# Tuning a minibinder against an Erwinia acetyltransferase

An arginine stands on a short helical stretch of this target, a GNAT family acetyltransferase from an unclassified Erwinia. Around it, a proline, a methionine, a histidine and a nearby acidic loop make a patch of mixed greasy and charged chemistry. Every structure and binding outcome described here came from computation, not experiment.

Target sequence: MSNAVNNVQVREATSGDIPSLLSLLAKYHTNTISDHERDQGFVTTNINAEQLASLIADERGVIVSSDADGRVVGFIIAGSWQFLSRWPMFEYMAGELDKYQVGGLTLNVDNSYQYGPICVDSAWRGRGLAEAMIDAHCAIFRQKYKVLVTFVNEINPRSMHFHLNKVGLASAGGFSFNNNQYQMLVRML

Starting binder, 67 residues: MEEEVRRVMEKMLEILKDPRFWSLSKEERQDFIQEIYRIAYKEFGDDPELRERLLQFFMMIEEMIEN

Predicted complex (target, then binder):
């Protein structure tokens, strides 16, 4: 029942988690299958300790799974369009939101936010940790936002399958950016 | 190019029948599938119809290797 996850805690990150988060982010980036995915995973490539601290303190945007020793074994990072628009892809998408409808709602920077990346360390996969972190994240973010938004490069069928079939996101439509094909995936919170 | 995409799909289905593929870990199987997809995507992905067929097929493969 819960014995396999008894010593794993899903919780909001604190500033004390930042060294462990940076370590796992670096491992996640190194384990990305191709340079195209790393180039398109802007947050994992370019987020630093100060930016993580800001997401934790100001936006409640970081959920972790931690083991019995307090080590981070999984994370979600999410943030406002205002924070993320420092990256060109998110700046582009923030300017395109009003072209999309979700549940009769026209998207904008106030009613939506960008979710991702999500990572579970390979030794801890298959235990429902990603789903638990997503649930904890959504419980926090529904207090401020109505729509979760992410995008997945169509070159990555694993991520596409995960978000569509396991997380239950829906496609709001495809778009092109920097010669790559993406799907915008969404969920009413 | 449609015949070539069909050959990729047929080859992938033959891989799924190979016991050596199933001796890999779940993560290793997923990485292997992802690499085959990227090669096919690079070769055929400029054609929107073929790109969509490849994506749908490989998403089905990801579901099949979930366990």
């Amino acid at each position: 029942m819960s014995n396999a996850v008894n010593n794993v805690q899903v919780r909001e990150a604190t500033s004390g988690d930042i060294p462990s988060l940076l370590s796992l982010l670096a491992k996640y980036h190194t384990n990305t299958i191709s340079d195209h995915e790393r180039d398109q995973g802007f947050v994992t490539t370019n987020i630093n300790a100060e930016q993580l601290a800001s997401l934790i303190a100001d936006e409640r945007g970081v959920i972790v799974s931690s083991d019995a020793d307090g080590r981070v074994v999984g994370f979600i990072i999410a943030g406002s369009w205002q924070f993320l628009s420092r990256w060109p892809m998110f700046e582009y998408m923030a300017g395109e939101l009003d072209k999309y409808q979700v549940g009769g709602l026209t998207l904008n920077v106030d009613n939506s936010y960008q979710y991702g990346p999500i990572c579970v360390d390979s030794a801890w996969r298959g235990r429902g940790l990603a789903e638990a972190m997503i649930d904890a994240h959504c419980a926090i973010f529904r207090q401020k936002y109505k729509v979760l938004v992410t995008f997945v490069n169509e070159i990555n069928p694993r991520s596409m399958h995960f978000h569509l079939n396991k997380v239950g996101l829906a496609s709001a439509g495809g778009f092109s950016f920097n010669n790559n094909q993406y799907q915008m995936l969404v969920r009413m919170l | 190019m449609e015949e070539e995409v069909r050959r990729v799909m047929e080859k992938m289905l033959e891989i799924l029948k190979d016991p050596r593929f199933w001796s890999l870990s779940k993560e290793e199987r997923q990485d292997f599938i992802q690499e085959i997809y990227r090669i096919a995507y690079k070769e055929f992905g400029d054609d929107p119809e073929l790109r969509e067929r490849l994506l749908q097929f490989f998403m089905m493969i990801e579901e099949m290797i979930e366990n």

The binder met the target with its third and fourth helices. Helix 3 lay against the arginine, R158, and the loop carrying target E154 and I155. Helix 4 covered target P157, M160, H161 and L164. Each trial mutated the baseline, the best design up to that point.

## Trial 1: V5F and E63D

V5F with E63D was predicted to be beneficial and became the baseline. Binder position 5, in helix 1, stayed off the target. In helix 4, the shorter D63 kept the glutamate's hydrogen bond and packing with target H161. The contacts leave the gain unexplained.

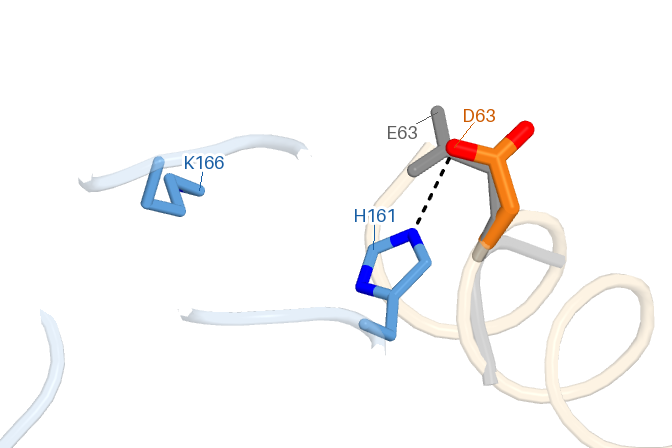
E63D near target H161 and K166, with the old side chain gray, the new one orange and target residues blue. In every panel, a dashed line is a polar contact in that particular model; some don't hold up in repeat predictions, and the text doesn't count them.

## Trial 2: K11R and E62F

K11R and E62F scored below the baseline and were dropped. Binder position 11 lay outside the interface. F62 added target P157 to the glutamate's contacts with R158 and H161, but binder F58 and M59 lost P157, and D63 stopped packing against H161. The ring may have crowded its neighbors.

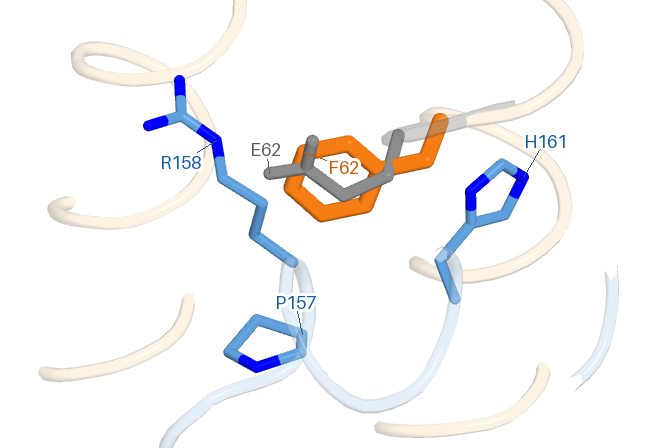
E62F with target P157, R158 and H161.

## Trial 3: E43I and E52S

Predicted binding improved with E43I and E52S, and both were kept. Neither position, in helices 3 and 4 respectively, held a lasting target contact before or after. Binder E66 settled against target H161, but any benefit from removing these acids was presumably indirect.

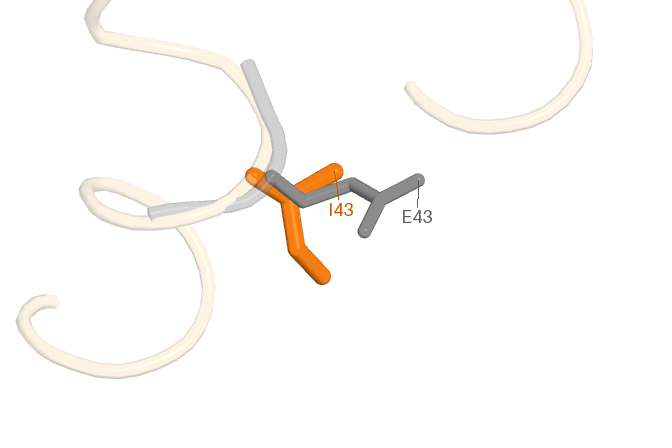
E43I, with no target residue close enough to draw.

## Trial 4: R51K and E66P

R51K plus E66P was predicted to be strongly deleterious and was discarded. In helix 4, K51 preserved the salt bridge to target E154 but lost the arginine's contact with Q181. P66 gave up target H161, and binder D31 lost its bridge to R158. Lysine's shorter reach or proline's tendency to disrupt helices could be responsible.

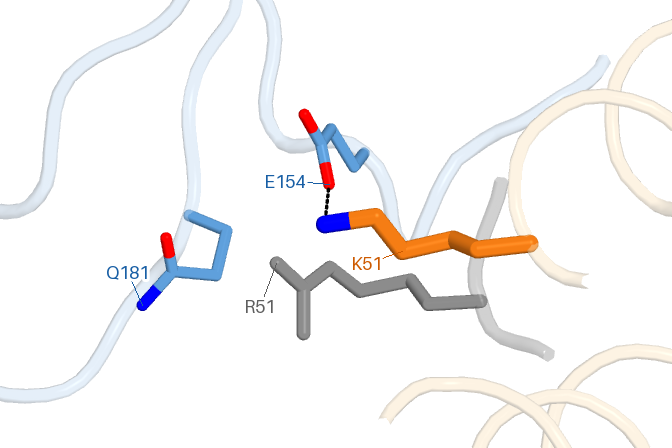
R51K with target E154 and Q181.

## Trial 5: D31S and M59K

D31S and M59K scored far below the baseline and were set aside. Binder D31 had paired with target R158, while M59 had rested on P157, M160, H161 and L164. The mutant could not be placed reliably. Putting a charge on that largely greasy surface may have been costly, though a salt bridge was removed too.

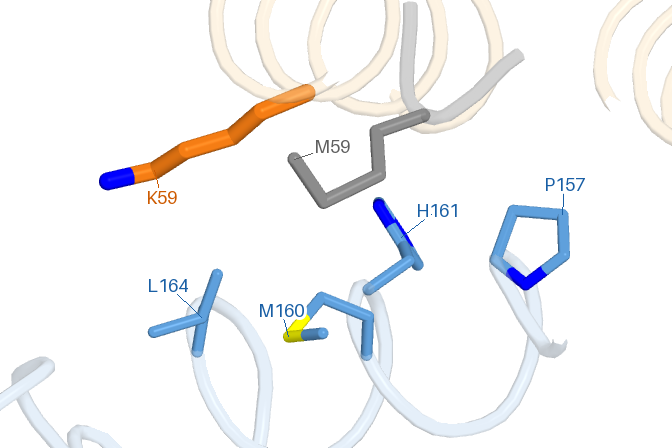
M59K with target P157, M160, H161 and L164.

## Trial 6: Q34E

Q34E alone was predicted to bind better and became the baseline. The helix 3 glutamine had hydrogen-bonded to the backbone of target I155. Glutamate instead lay against R158 and formed a salt bridge with it. Charge complementarity plausibly outweighed the lost hydrogen bond and binder M59's lost contact with P157.

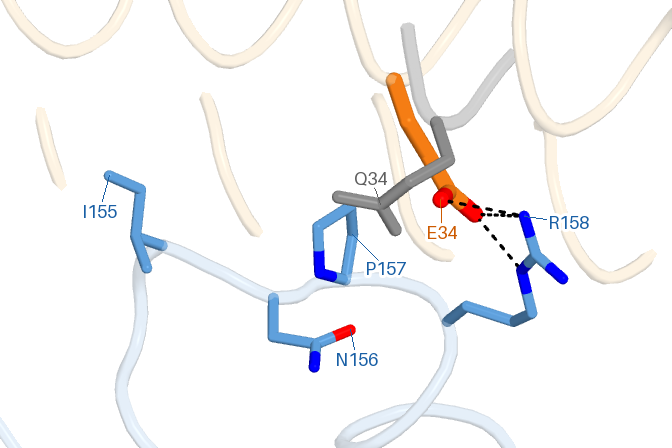
Q34E with target I155, N156, P157 and R158.

## Trial 7: E62R and E66D

E62R with E66D sharply reduced predicted binding, so the baseline stood. Both new side chains hydrogen-bonded to target H161. However, R62 abandoned the glutamate's packing against P157 and R158 and brought its positive charge close to R158. Repulsion is a likely contributor.

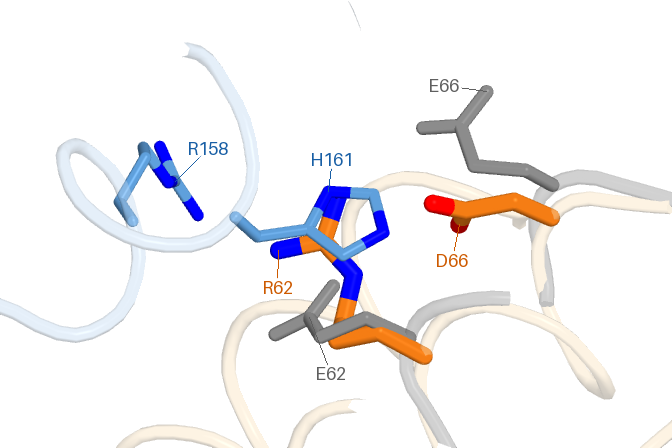
E62R and E66D near target R158 and H161, with the old binder laid onto the new pose.

## Trial 8: E34Q and L55Y

The E34Q and L55Y variant was predicted to bind much worse and was dropped. Its position on the target was uncertain. The reversion removed the acid facing target R158, while tyrosine replaced a helix 4 leucine nestled against E154, P157 and M160. Either could have hurt.

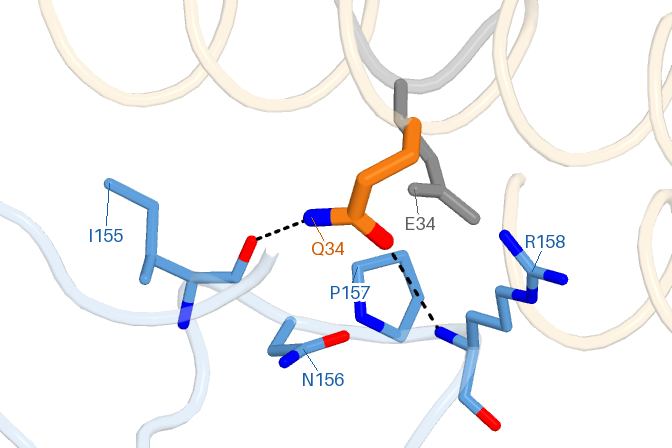
E34Q with target I155, N156, P157 and R158.

## Trial 9: M59L

M59L on its own was predicted to be deleterious, and methionine stayed. Leucine still touched target M160 and H161 but no longer reached L164. Nearby, binder L55 lost P157 and M160, and F58 lost P157. Methionine's long, flexible chain seems to fit here better than a branched one.

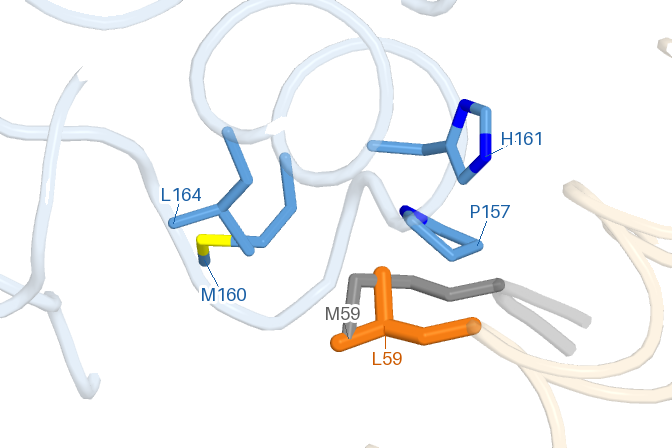
M59L with target P157, M160, H161 and L164.

## Trial 10: K11E, Q30L and E62I

K11E, Q30L and E62I together scored above the baseline and were carried forward. Binder position 11 remained off the target. L30 took over the glutamine's contact with target R158, and I62 the glutamate's contacts with P157, R158 and H161. Binder D31 and E34 lost their salt bridges to R158. Nonpolar side chains may suit the proline ring and the arginine's hydrocarbon stem, though no single mutation can be credited.

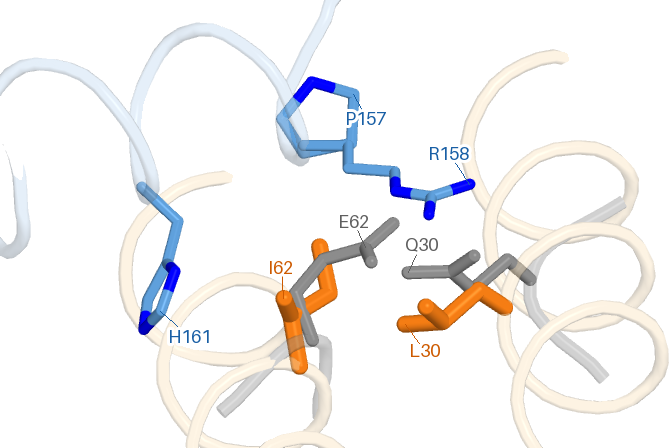
E62I and Q30L with target P157, R158 and H161.

## Trial 11: R38K, I62E and E66M

Predicted binding fell steeply with R38K, I62E and E66M, and none was kept. Binder K38 rested on target I155, which the arginine had only grazed. E62 retained the isoleucine's partners and added a hydrogen bond to the R158 backbone, while M66 loosened the contact with H161. Returning a charge to position 62 may have been costly, but the contacts give no clear explanation.

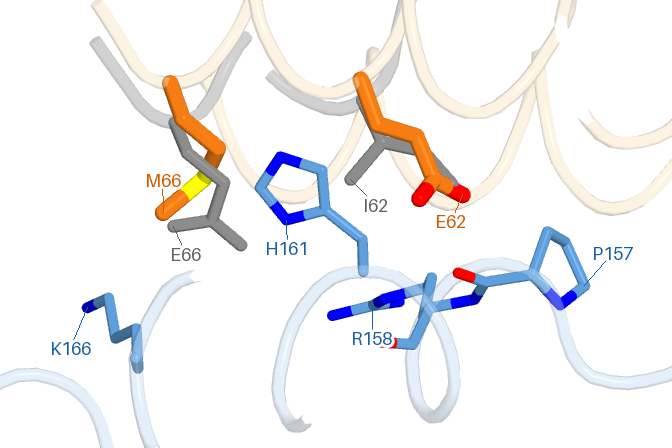
I62E and E66M with target P157, R158, H161 and K166.

## Trial 12: E34R, I62F and D63E

E34R, I62F and D63E were predicted to be highly deleterious together and were discarded. Binder R34 replaced packing against target R158 with a like charge beside it. F62 lost H161, whereas E63 preserved the aspartate's interactions with that histidine. Repulsion and a poorly fitting ring are both plausible causes.

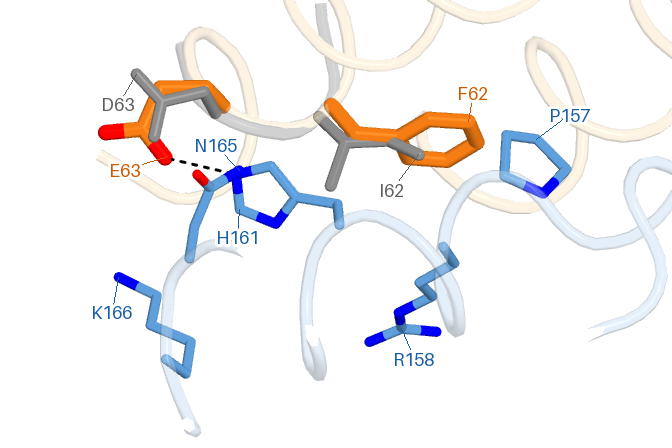
I62F and D63E with target P157, R158, H161, N165 and K166.

## Trial 13: E27R and Y41H

E27R with Y41H scored well below the baseline, which was retained. In helix 3, R27 forfeited the glutamate's salt bridge to target R158. The smaller H41 kept the tyrosine's contact with I155 but not E154. Binder D31 and E34 regained their bridges to R158, apparently without making up the difference.

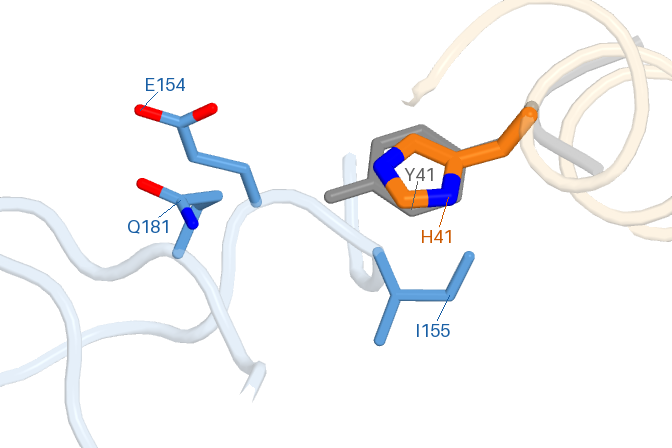
Y41H with target E154, I155 and Q181.

## Trial 14: E34K, R38I and D63S

The combination of E34K, R38I and D63S was predicted to bind worse and was dropped. Binder K34 left target R158 and merely brushed N31, while I38 lost the arginine's faint loop contacts. S63 still touched H161, but without the hydrogen bond. Losing either acid could account for the decline.

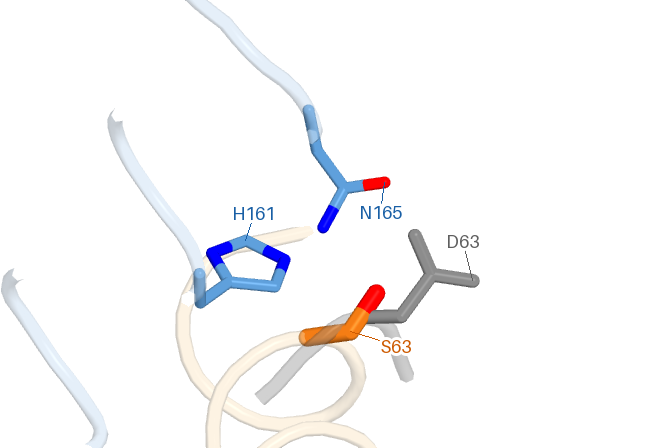
D63S with target H161 and N165.

## Trial 15: R51E, L55M and E66Q

R51E, L55M and E66Q greatly reduced predicted binding and were not adopted. Binder M55 kept the leucine's partners, and Q66 hydrogen-bonded to target H161. E51 lost Q181 and turned the salt bridge with E154 into a meeting of negative charges, the likeliest source of the drop.

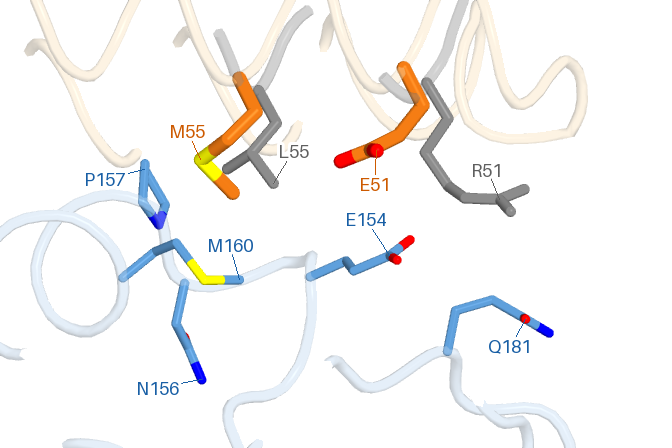
L55M and R51E with target E154, N156, P157, M160 and Q181.

## Trial 16: L55Y and D63T

L55Y plus D63T was predicted to bind far worse, leaving the baseline in place. Binder Y55 touched target M160 but lost E154 and P157, and T63 only skimmed H161, with no hydrogen bond. Binder M59 also lost L164, and I62 lost R158. As in trial 8, tyrosine may have been too bulky, although it was never tried alone.

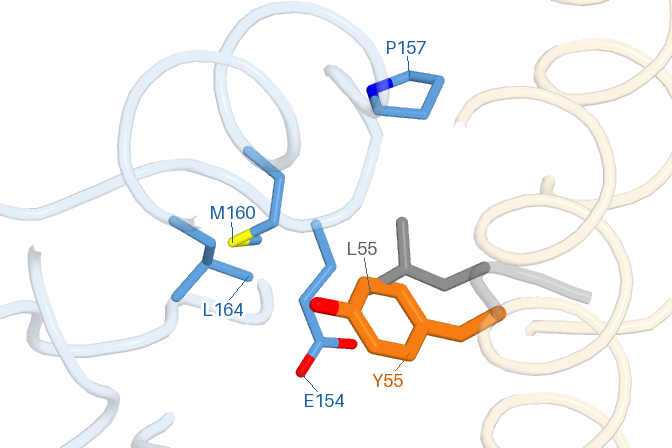
L55Y with target E154, P157, M160 and L164.

## What this target wants from a binder

The best design came from trial 10 and carried V5F, K11E, Q30L, Q34E, E43I, E52S, E62I and E63D. It was predicted to bind far better than the start, with a confidently modelled interface.

Final binder: MEEEFRRVMEEMLEILKDPRFWSLSKEERLDFIEEIYRIAYKIFGDDPELRSRLLQFFMMIIDMIEN

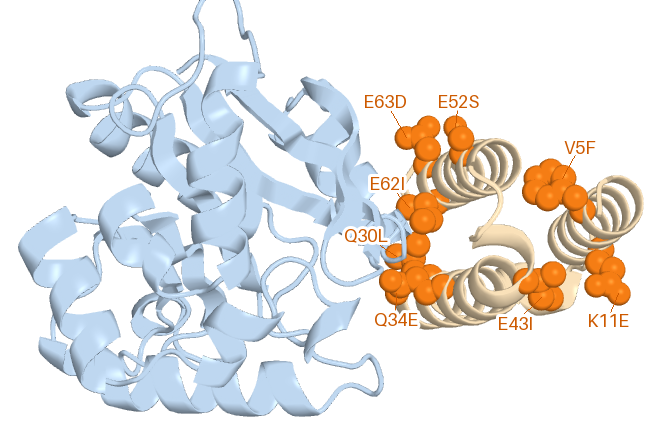
The final complex, with the target pale blue, the binder pale orange and side chains that differ from the start as orange spheres.

Around target R158, the predictions favor a mix of acidic and nonpolar binder residues: E27 for a salt bridge, with E34, L30 and I62 lying against the arginine. Along target P157, M160 and L164, they favor aliphatic packing from binder L55 and M59. At the target's E154–I155 loop, the preferred design used R51 to pair with E154 and reach Q181, Y37 to hydrogen-bond to the backbone, and Y41 for aromatic packing. Target H161 appears suited to a short hydrogen-bonding acid, binder D63, with E66 alongside.

The predictions argue against positive charge at binder positions 27, 34, 59 and 62, an acid at 51, aromatic rings at 55 and 62, and serine or threonine at 63. Most of that evidence came from combined mutations. Only the preferences for glutamate over glutamine at 34 and methionine over leucine at 59 were isolated.